Substitutions in a minibinder against a Bacillota DUF503 protein

The target is a DUF503 domain-containing protein from Bacillota.

Target sequence: MQIGVLEIRLHIPWAHSLKEKRMVVKSLLAKLRHVFNVSVAEVAEQDIHQLAVLGIACVTDSAVQADSILDHVLDFVDQNTEATVVGVQREIR

Starting binder sequence: RMKRAVFFVGDIRFSLWLMPNGIYELFSPKGSFTFEFEELRAILEKYLSEEELEAVERAAEELQ

Predicted complex (target, then binder):
Amino acid sequence: MQIGVLEIRLHIPWAHSLKEKRMVVKSLLAKLRHVFNVSVAEVAEQDIHQLAVLGIACVTDSAVQADSILDHVLDFVDQNTEATVVGVQREIR
Amino acid sequence: RMKRAVFFVGDIRFSLWLMPNGIYELFSPKGSFTFEFEELRAILEKYLSEEELEAVERAAEELQ
């Protein structure tokens, strides 16, 4: 059993309140859940309106498949929000 | 926007990303590495074979 783990740090310079940030994050999490068979959530920086950290996890039977899924998730996030990816950490467990 | 290249050297999969700030992220079974282009060989040479280094270097040049 392989577990793909991905953390994506986003910068949202136009968010002037936690409400505006949460709308951006909620929309992106919904899109990710719709497209991918993954677990996703905001996992850090919940109290900073210009930053969001998304956590993503997937379960596979191969490291190659896990890596591929994480690549596609990261591409999707980059292409489907105006927020900027400013940090990425990932791991296959 | 980020750019990426995915390639194999033998049966080892590499995923190389160029971040908006010009930093590279390399993901592989041999580890995860962060570097500027100028640091590539200095950082990776003790972890990767010469064939792998050449492939990463070529991919990094193409992403610029």

All structures and binding effects described here are computed estimates and would need to be confirmed by experiment.

1. The first mutant makes R1→E, M2→Y and F27→Y in the starting binder, which serves as the parent sequence, and predicted affinity decreases sharply. In the parent, the binder's loop residue R1 hydrogen-bonds to the target backbone at D78 and T81. Binder M2 lies against target L74, D78 and V85, and F27, in the binder's third strand, covers target V88 and R90. The mutant cannot be placed reliably on the target, and the loss cannot be assigned to any one substitution.

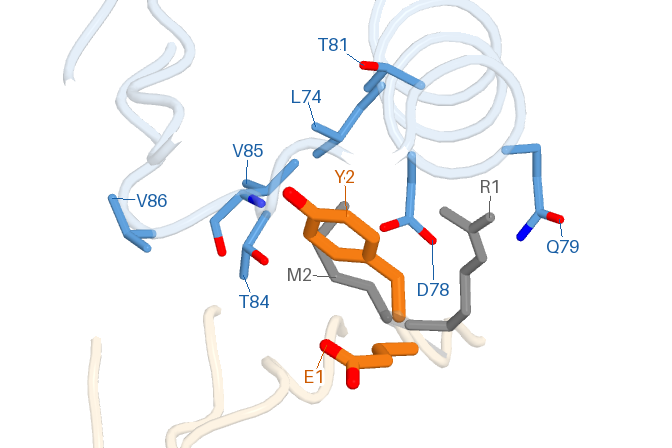
R1→E and M2→Y are overlaid on the parent pose near target L74, D78, T81 and V85, with old side chains gray, new ones orange and target residues blue. Only one of the repeated predictions is pictured each time, with dashes for its possible hydrogen bonds; the description keeps to bonds found in a majority of the models.

2. Pairing R1→K with R13→Y gives a large predicted loss. R13, in the binder's second strand, forms a salt bridge with target D71 and rests against D67. Tyrosine removes the positive charge facing these acidic helix residues, while lysine at position 1 keeps its charge but offers fewer hydrogen-bond donors. Either could explain why no dependable binding mode emerges.

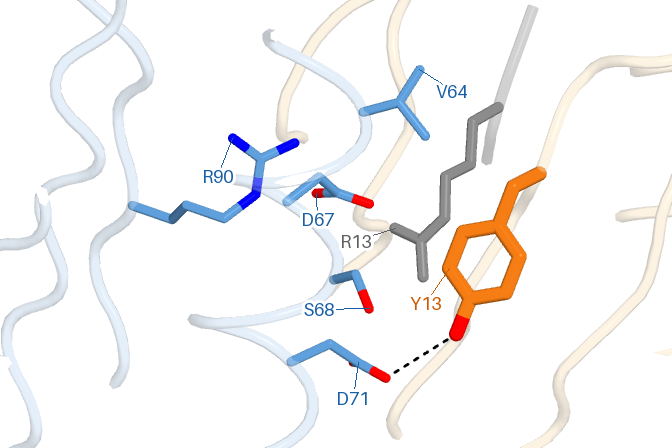
R13→Y is shown with target V64, D67, S68, D71 and R90.

3. R1→E together with R4→N is strongly disfavored by the calculation. R4, in the binder's first strand, makes a salt bridge to target D75 that neutral asparagine cannot supply, and glutamate at position 1 would put a negative charge near target D78. The mutant's placement is uncertain, but a poorer charge match with the acidic helix is a plausible cause.

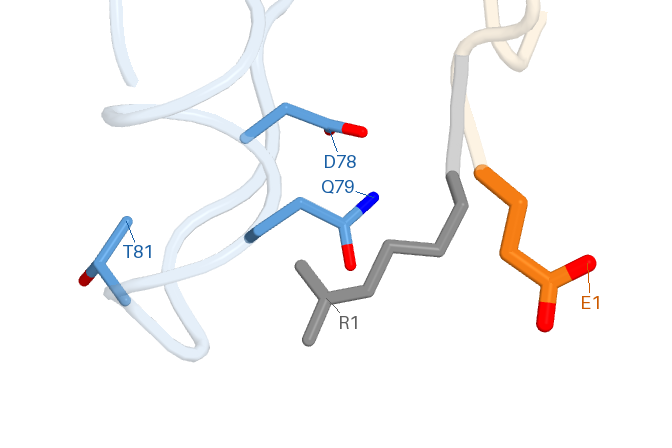
R1→E is overlaid on the parent pose beside target D78, Q79 and T81.

4. With R1→I, R4→H and S15→K, computed binding goes down steeply. In the parent, S15 in the binder's second strand hydrogen-bonds to target D71. The mutant trades that small hydroxyl side chain for a long one and also gives up the arginines facing target D75 and D78. It yields no trustworthy complex, so these effects remain entangled.

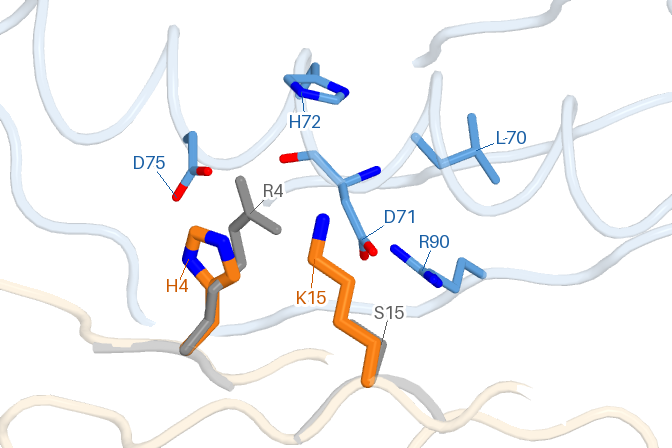
S15→K and R4→H are superimposed on the parent pose near target D71, H72 and D75.

5. The combination of P20→V, E25→Y and S32→D increases predicted affinity. In the binder's third strand, E25 only grazes target V88, whereas tyrosine packs against it. Binder positions 20, in a loop, and 32, in the fourth strand, stay at the margin of the interface, and binder W17 loses a hydrogen bond to target D71. An aromatic ring on the hydrophobic valine is the likeliest source of the gain, although it is not tested alone. This mutant becomes the parent sequence.

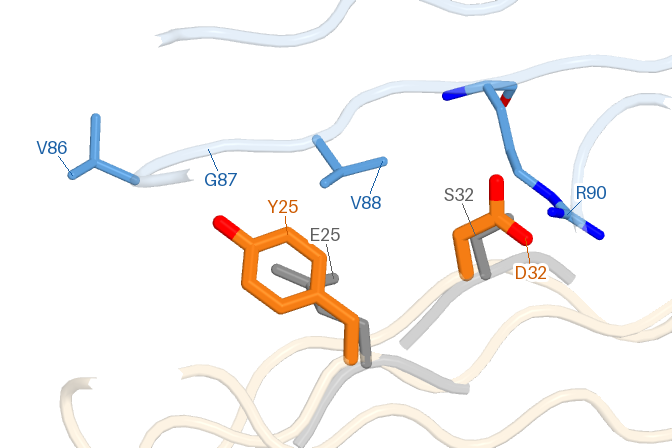
E25→Y and S32→D are shown along target V86, G87, V88 and R90.

6. For R13→Y, Y24→F and D32→S, predicted affinity is much lower. Binder Y24 has no persistent contact with the target, and binder D32 only brushes target R90. Suspicion therefore falls on losing the salt bridge from binder R13 to target D71, as in mutant 2, though there is no reliable structure to confirm it.

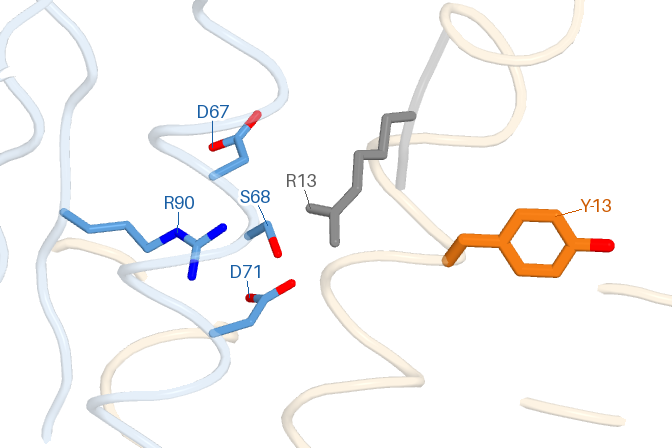
R13→Y is overlaid on the parent pose among target D67, S68, D71 and R90.

7. Two charge-preserving substitutions, R4→K and R13→K, produce a large predicted loss. Binder position 4 touches target D75 only lightly in both this parent and the mutant, and binder K13 forms salt bridges with target D67 as well as D71. Elsewhere, binder M19 gains contact with target V86 while binder F27 comes off target V88. These contacts do not readily explain the size of the loss, but positive charge alone appears insufficient at one or both positions.

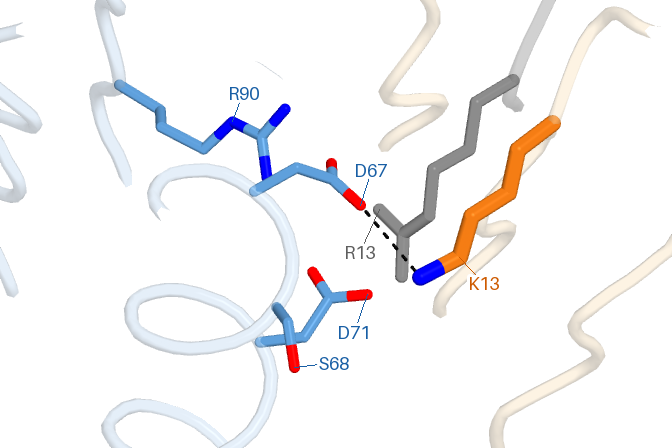
R13→K is shown with target D67, S68, D71 and R90.

8. Computed binding goes down when R1→H, M2→I and D32→E are made together.

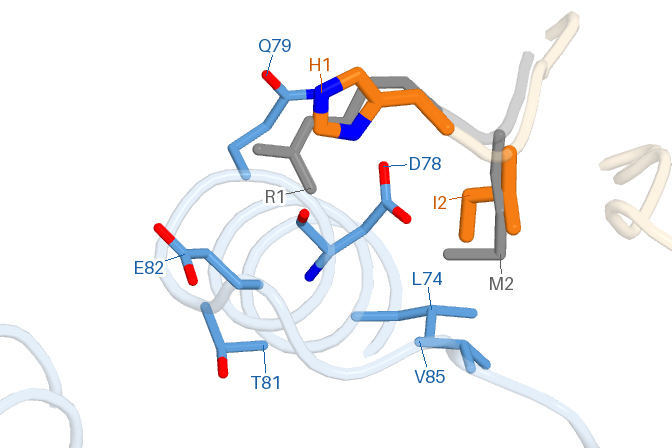
R1→H and M2→I are shown beside target L74, D78, Q79, T81 and V85.

9. R1→M on its own lowers predicted affinity. Methionine keeps contact with target Q79, but its side chain cannot donate arginine's hydrogen bonds to the target backbone at D78 and T81. Arginine probably suits this site because the end of a helix exposes carbonyl oxygens to a positively charged donor. This may also bear on mutant 8, where binder H1 holds target D78 but loses T81 and Q79, and binder I2 loses target V85, while E32 gains hydrogen bonds to the target backbone at R90 and E91.

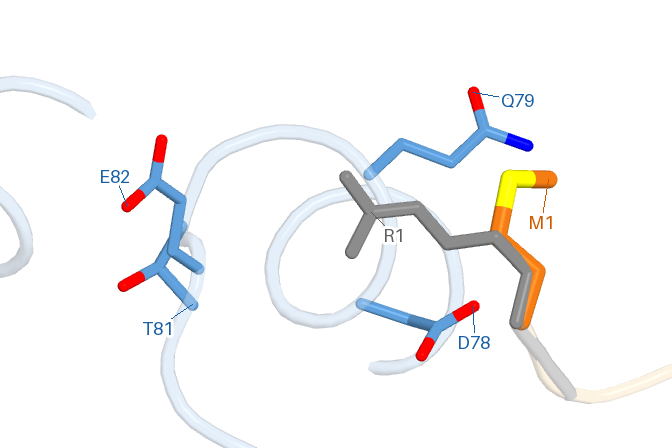
R1→M is shown with target D78, Q79, T81 and E82.

10. The mutant carrying V6→Y and D32→E is disfavored by the calculation. In the binder's first strand, Y6 presses on target D71, which valine hardly reaches. Binder E32 hydrogen-bonds to the backbone of target R90, and binder R4 regains its salt bridge with target D75. The added contacts do not account for the loss. One possibility is that the bulky ring crowds D71, already a partner of binder R13 and S15.

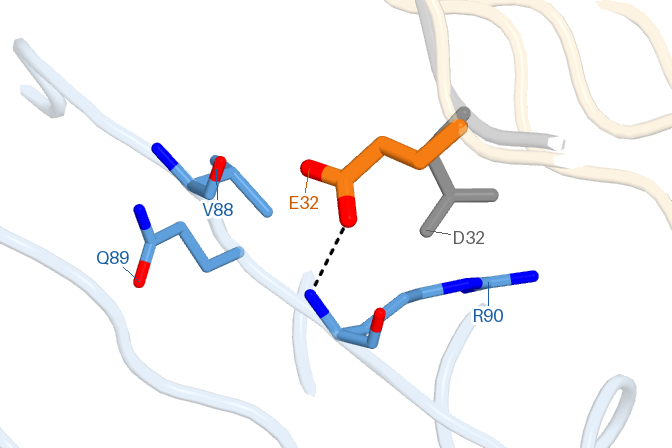
D32→E is shown next to target V88, Q89 and R90.

11. V6→A with V20→P, which restores the starting proline, brings a predicted gain. Binder A6 makes only slight contact with target D71, as valine does, and binder P20 gives up a marginal contact with target T84. The clearer change is at binder R4, which now lies against target D75 and forms a salt bridge with it. The benefit may be indirect, through how the binder's strands sit, and neither substitution can be credited alone. Both are carried into the parent sequence.

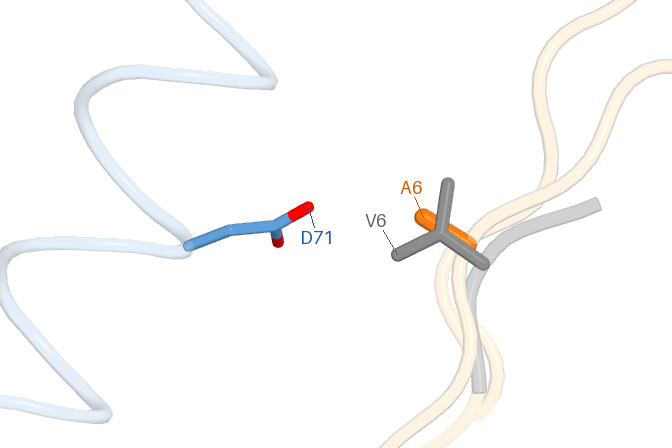
V6→A is shown opposite target D71.

12. When S15→K is made alone, predicted affinity decreases greatly. Binder S15 hydrogen-bonds to target D71, and with lysine there the binder has no well-defined position on the target. Although lysine's charge complements aspartate, its length probably does not fit a spot flanked by binder R13 and W17. This substitution may also account for much of the loss in mutant 4.

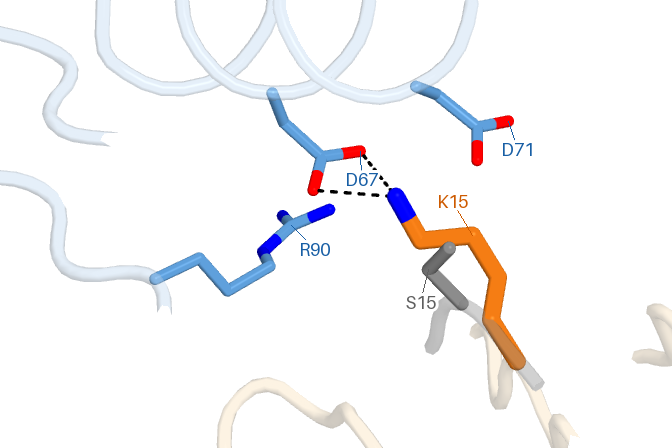
S15→K is shown with target D67, D71 and R90.

13. Y25→F removes a single hydroxyl group, and computed binding goes down sharply. Binder Y25 packs against target V88, whereas phenylalanine makes no lasting contact with the target. The hydroxyl may help orient the ring or suit a partly exposed site. No hydrogen bond from it to the target is seen, however, so the size of the effect is not fully explained.

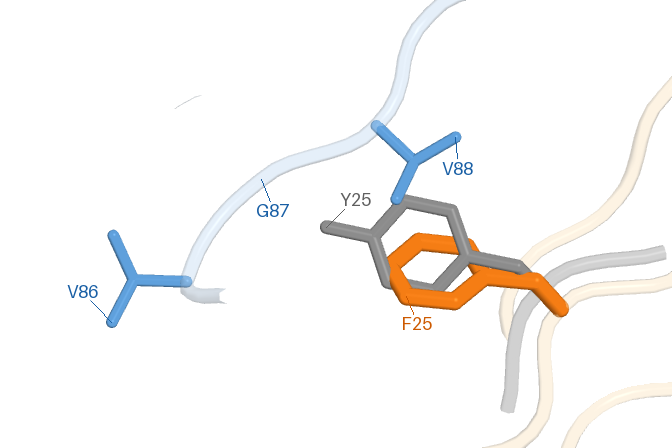
Y25→F is shown beside target V86, G87 and V88.

14. F27→D is heavily disfavored by the calculation. In the parent, the binder's phenyl ring lies across target V88 and R90, and without it no convincing complex forms in the model. Aspartate could in principle pair with the arginine, but the site seems to need a broad nonpolar surface over the valine instead.

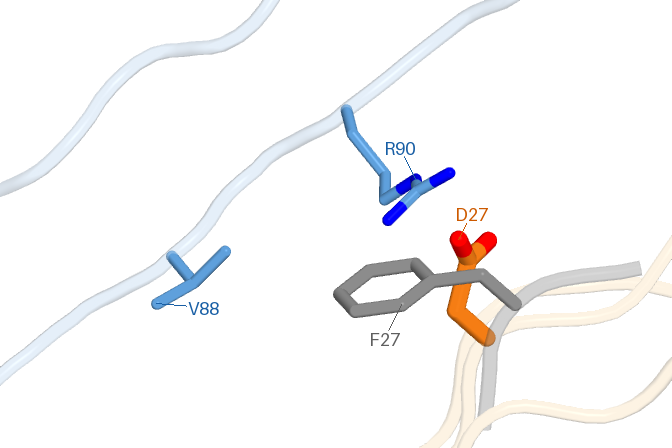
F27→D is shown facing target V88 and R90.

15. The single substitution R13→M leaves predicted affinity far lower. Binder R13 contacts target D67 and S68 and forms a salt bridge with D71, although it also sits near the like charge of target R90. Methionine would remove both the repulsion and the attraction, and the mutant's pose is unresolved. The pairing with the acidic helix appears to matter more.

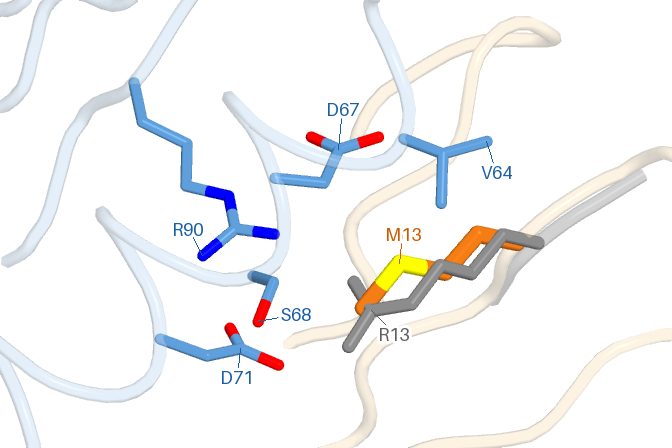
R13→M is shown among target V64, D67, S68, D71 and R90.

16. Making W17→Y and M19→F in the binder's second strand results in a large predicted loss. Binder W17 spans target D71, L74 and D75, while M19 just reaches target V85 in this parent. Tyrosine may cover too little of the helix, or rigid phenylalanine may fit less well than flexible methionine. With no reliable pose and neither change tested alone, the cause stays open.

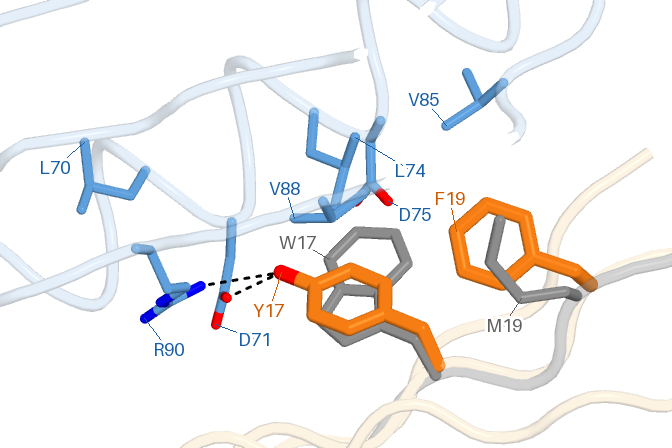
W17→Y and M19→F are shown with target D71, L74, D75, V85 and V88.

17. With R4→M and R13→V, predicted affinity decreases by a wide margin. These nonpolar side chains cannot replace the binder's salt bridges to target D75 and D71, and the model finds no settled arrangement for the complex. Since losing R13 alone is very costly in mutant 15, this result says little about R4 itself.

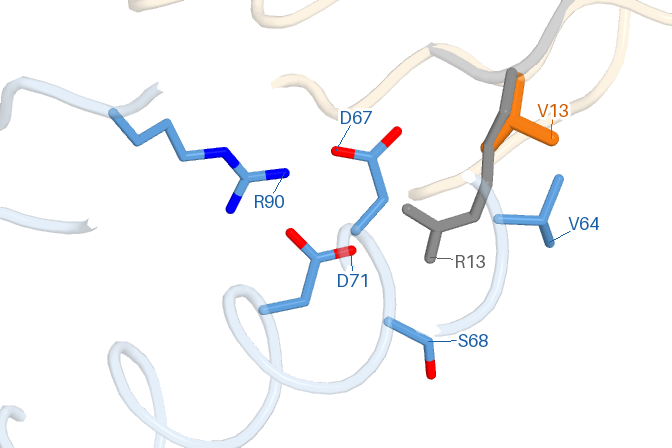
R13→V is overlaid on the parent pose near target D67, S68, D71 and R90.

18. D32→Q, in the binder's fourth strand, is favored by the calculation. Aspartate only skims target R90, whereas glutamine hydrogen-bonds to the target backbone at V88 and R90 and rests against Q89. Its longer reach and neutral amide, which can both donate and accept hydrogen bonds, probably suit the exposed backbone of this strand. Glutamate, present in mutants 8 and 10, has the same reach but lacks the donor. Q32 joins the parent sequence.

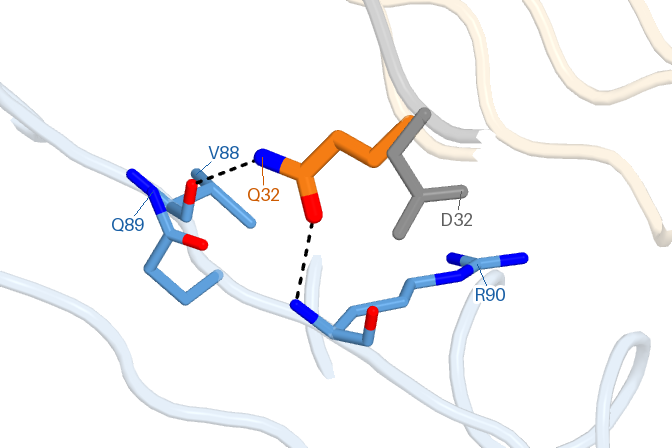
D32→Q is shown alongside target V88, Q89 and R90.

19. For R1→K plus M2→I, computed binding goes down markedly. Binder I2 retains methionine's contacts with target L74, D78 and V85. Binder K1, however, only grazes target D78 and Q79, losing arginine's hydrogen bonds to the backbone of D78 and T81 and the salt bridge it makes with target E82 in this parent. The contacts point to position 1, though a cost from the branched isoleucine cannot be excluded.

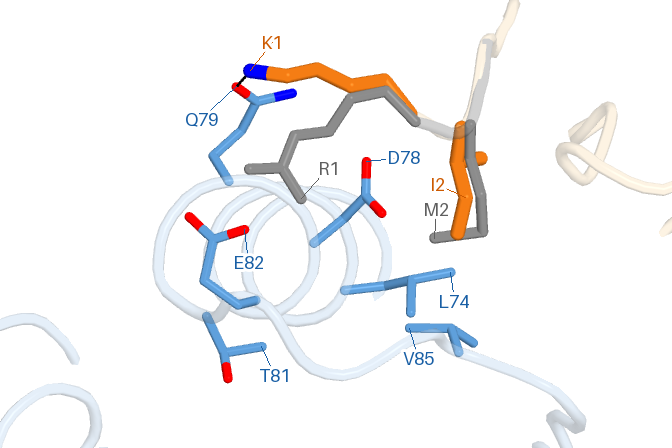
R1→K and M2→I are shown with target L74, D78, Q79, T81, E82 and V85.

The best design overall is mutant 18, whose predicted affinity is much higher than that of the starting binder and whose interface is modelled with confidence. It differs from the start by V6→A, E25→Y and S32→Q.

Final binder sequence: RMKRAAFFVGDIRFSLWLMPNGIYYLFSPKGQFTFEFEELRAILEKYLSEEELEAVERAAEELQ

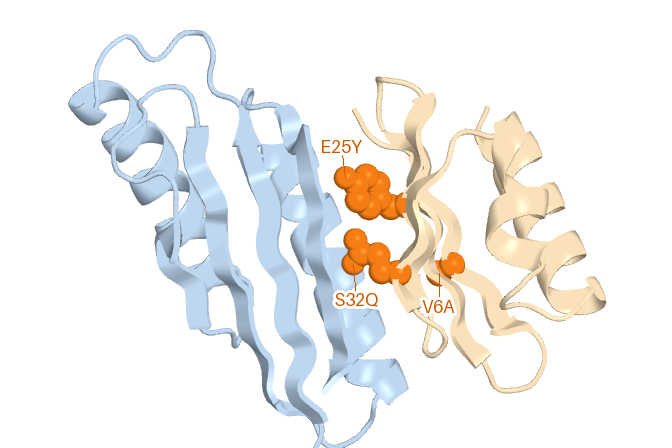
The whole final complex is shown with the target in pale blue, the binder in pale orange and the side chains that differ from the start as orange spheres.

The predictions favor a binder that meets the target's acidic helix with arginines. Binder R1 engages the target backbone at D78 and T81 and the side chain of E82, binder R13 pairs with target D67 and D71, and binder R4 pairs with target D75. Single substitutions support R1 and R13, while R4 is only tested in combinations. Near target D71, the favored design has small side chains, a hydrogen-bonding serine at binder position 15 and, less certainly, alanine at 6.

Nonpolar packing surrounds these polar contacts. Binder M2 and W17 cover target L74, binder M2 and M19 meet target V85, and binder F8 rests on target V64, although none is tested individually. Along the target strand from V88 to R90, the calculation favors tyrosine at binder position 25, phenylalanine at 27 and a glutamine at 32 that hydrogen-bonds to the backbone.

The predictions argue against replacing the interface arginines, even with lysine, and against lysine at 15, phenylalanine at 25 or aspartate at 27. A complementary charge or an extra contact does not by itself raise predicted affinity for this target, and side-chain size and hydrogen-bonding pattern appear to matter as well.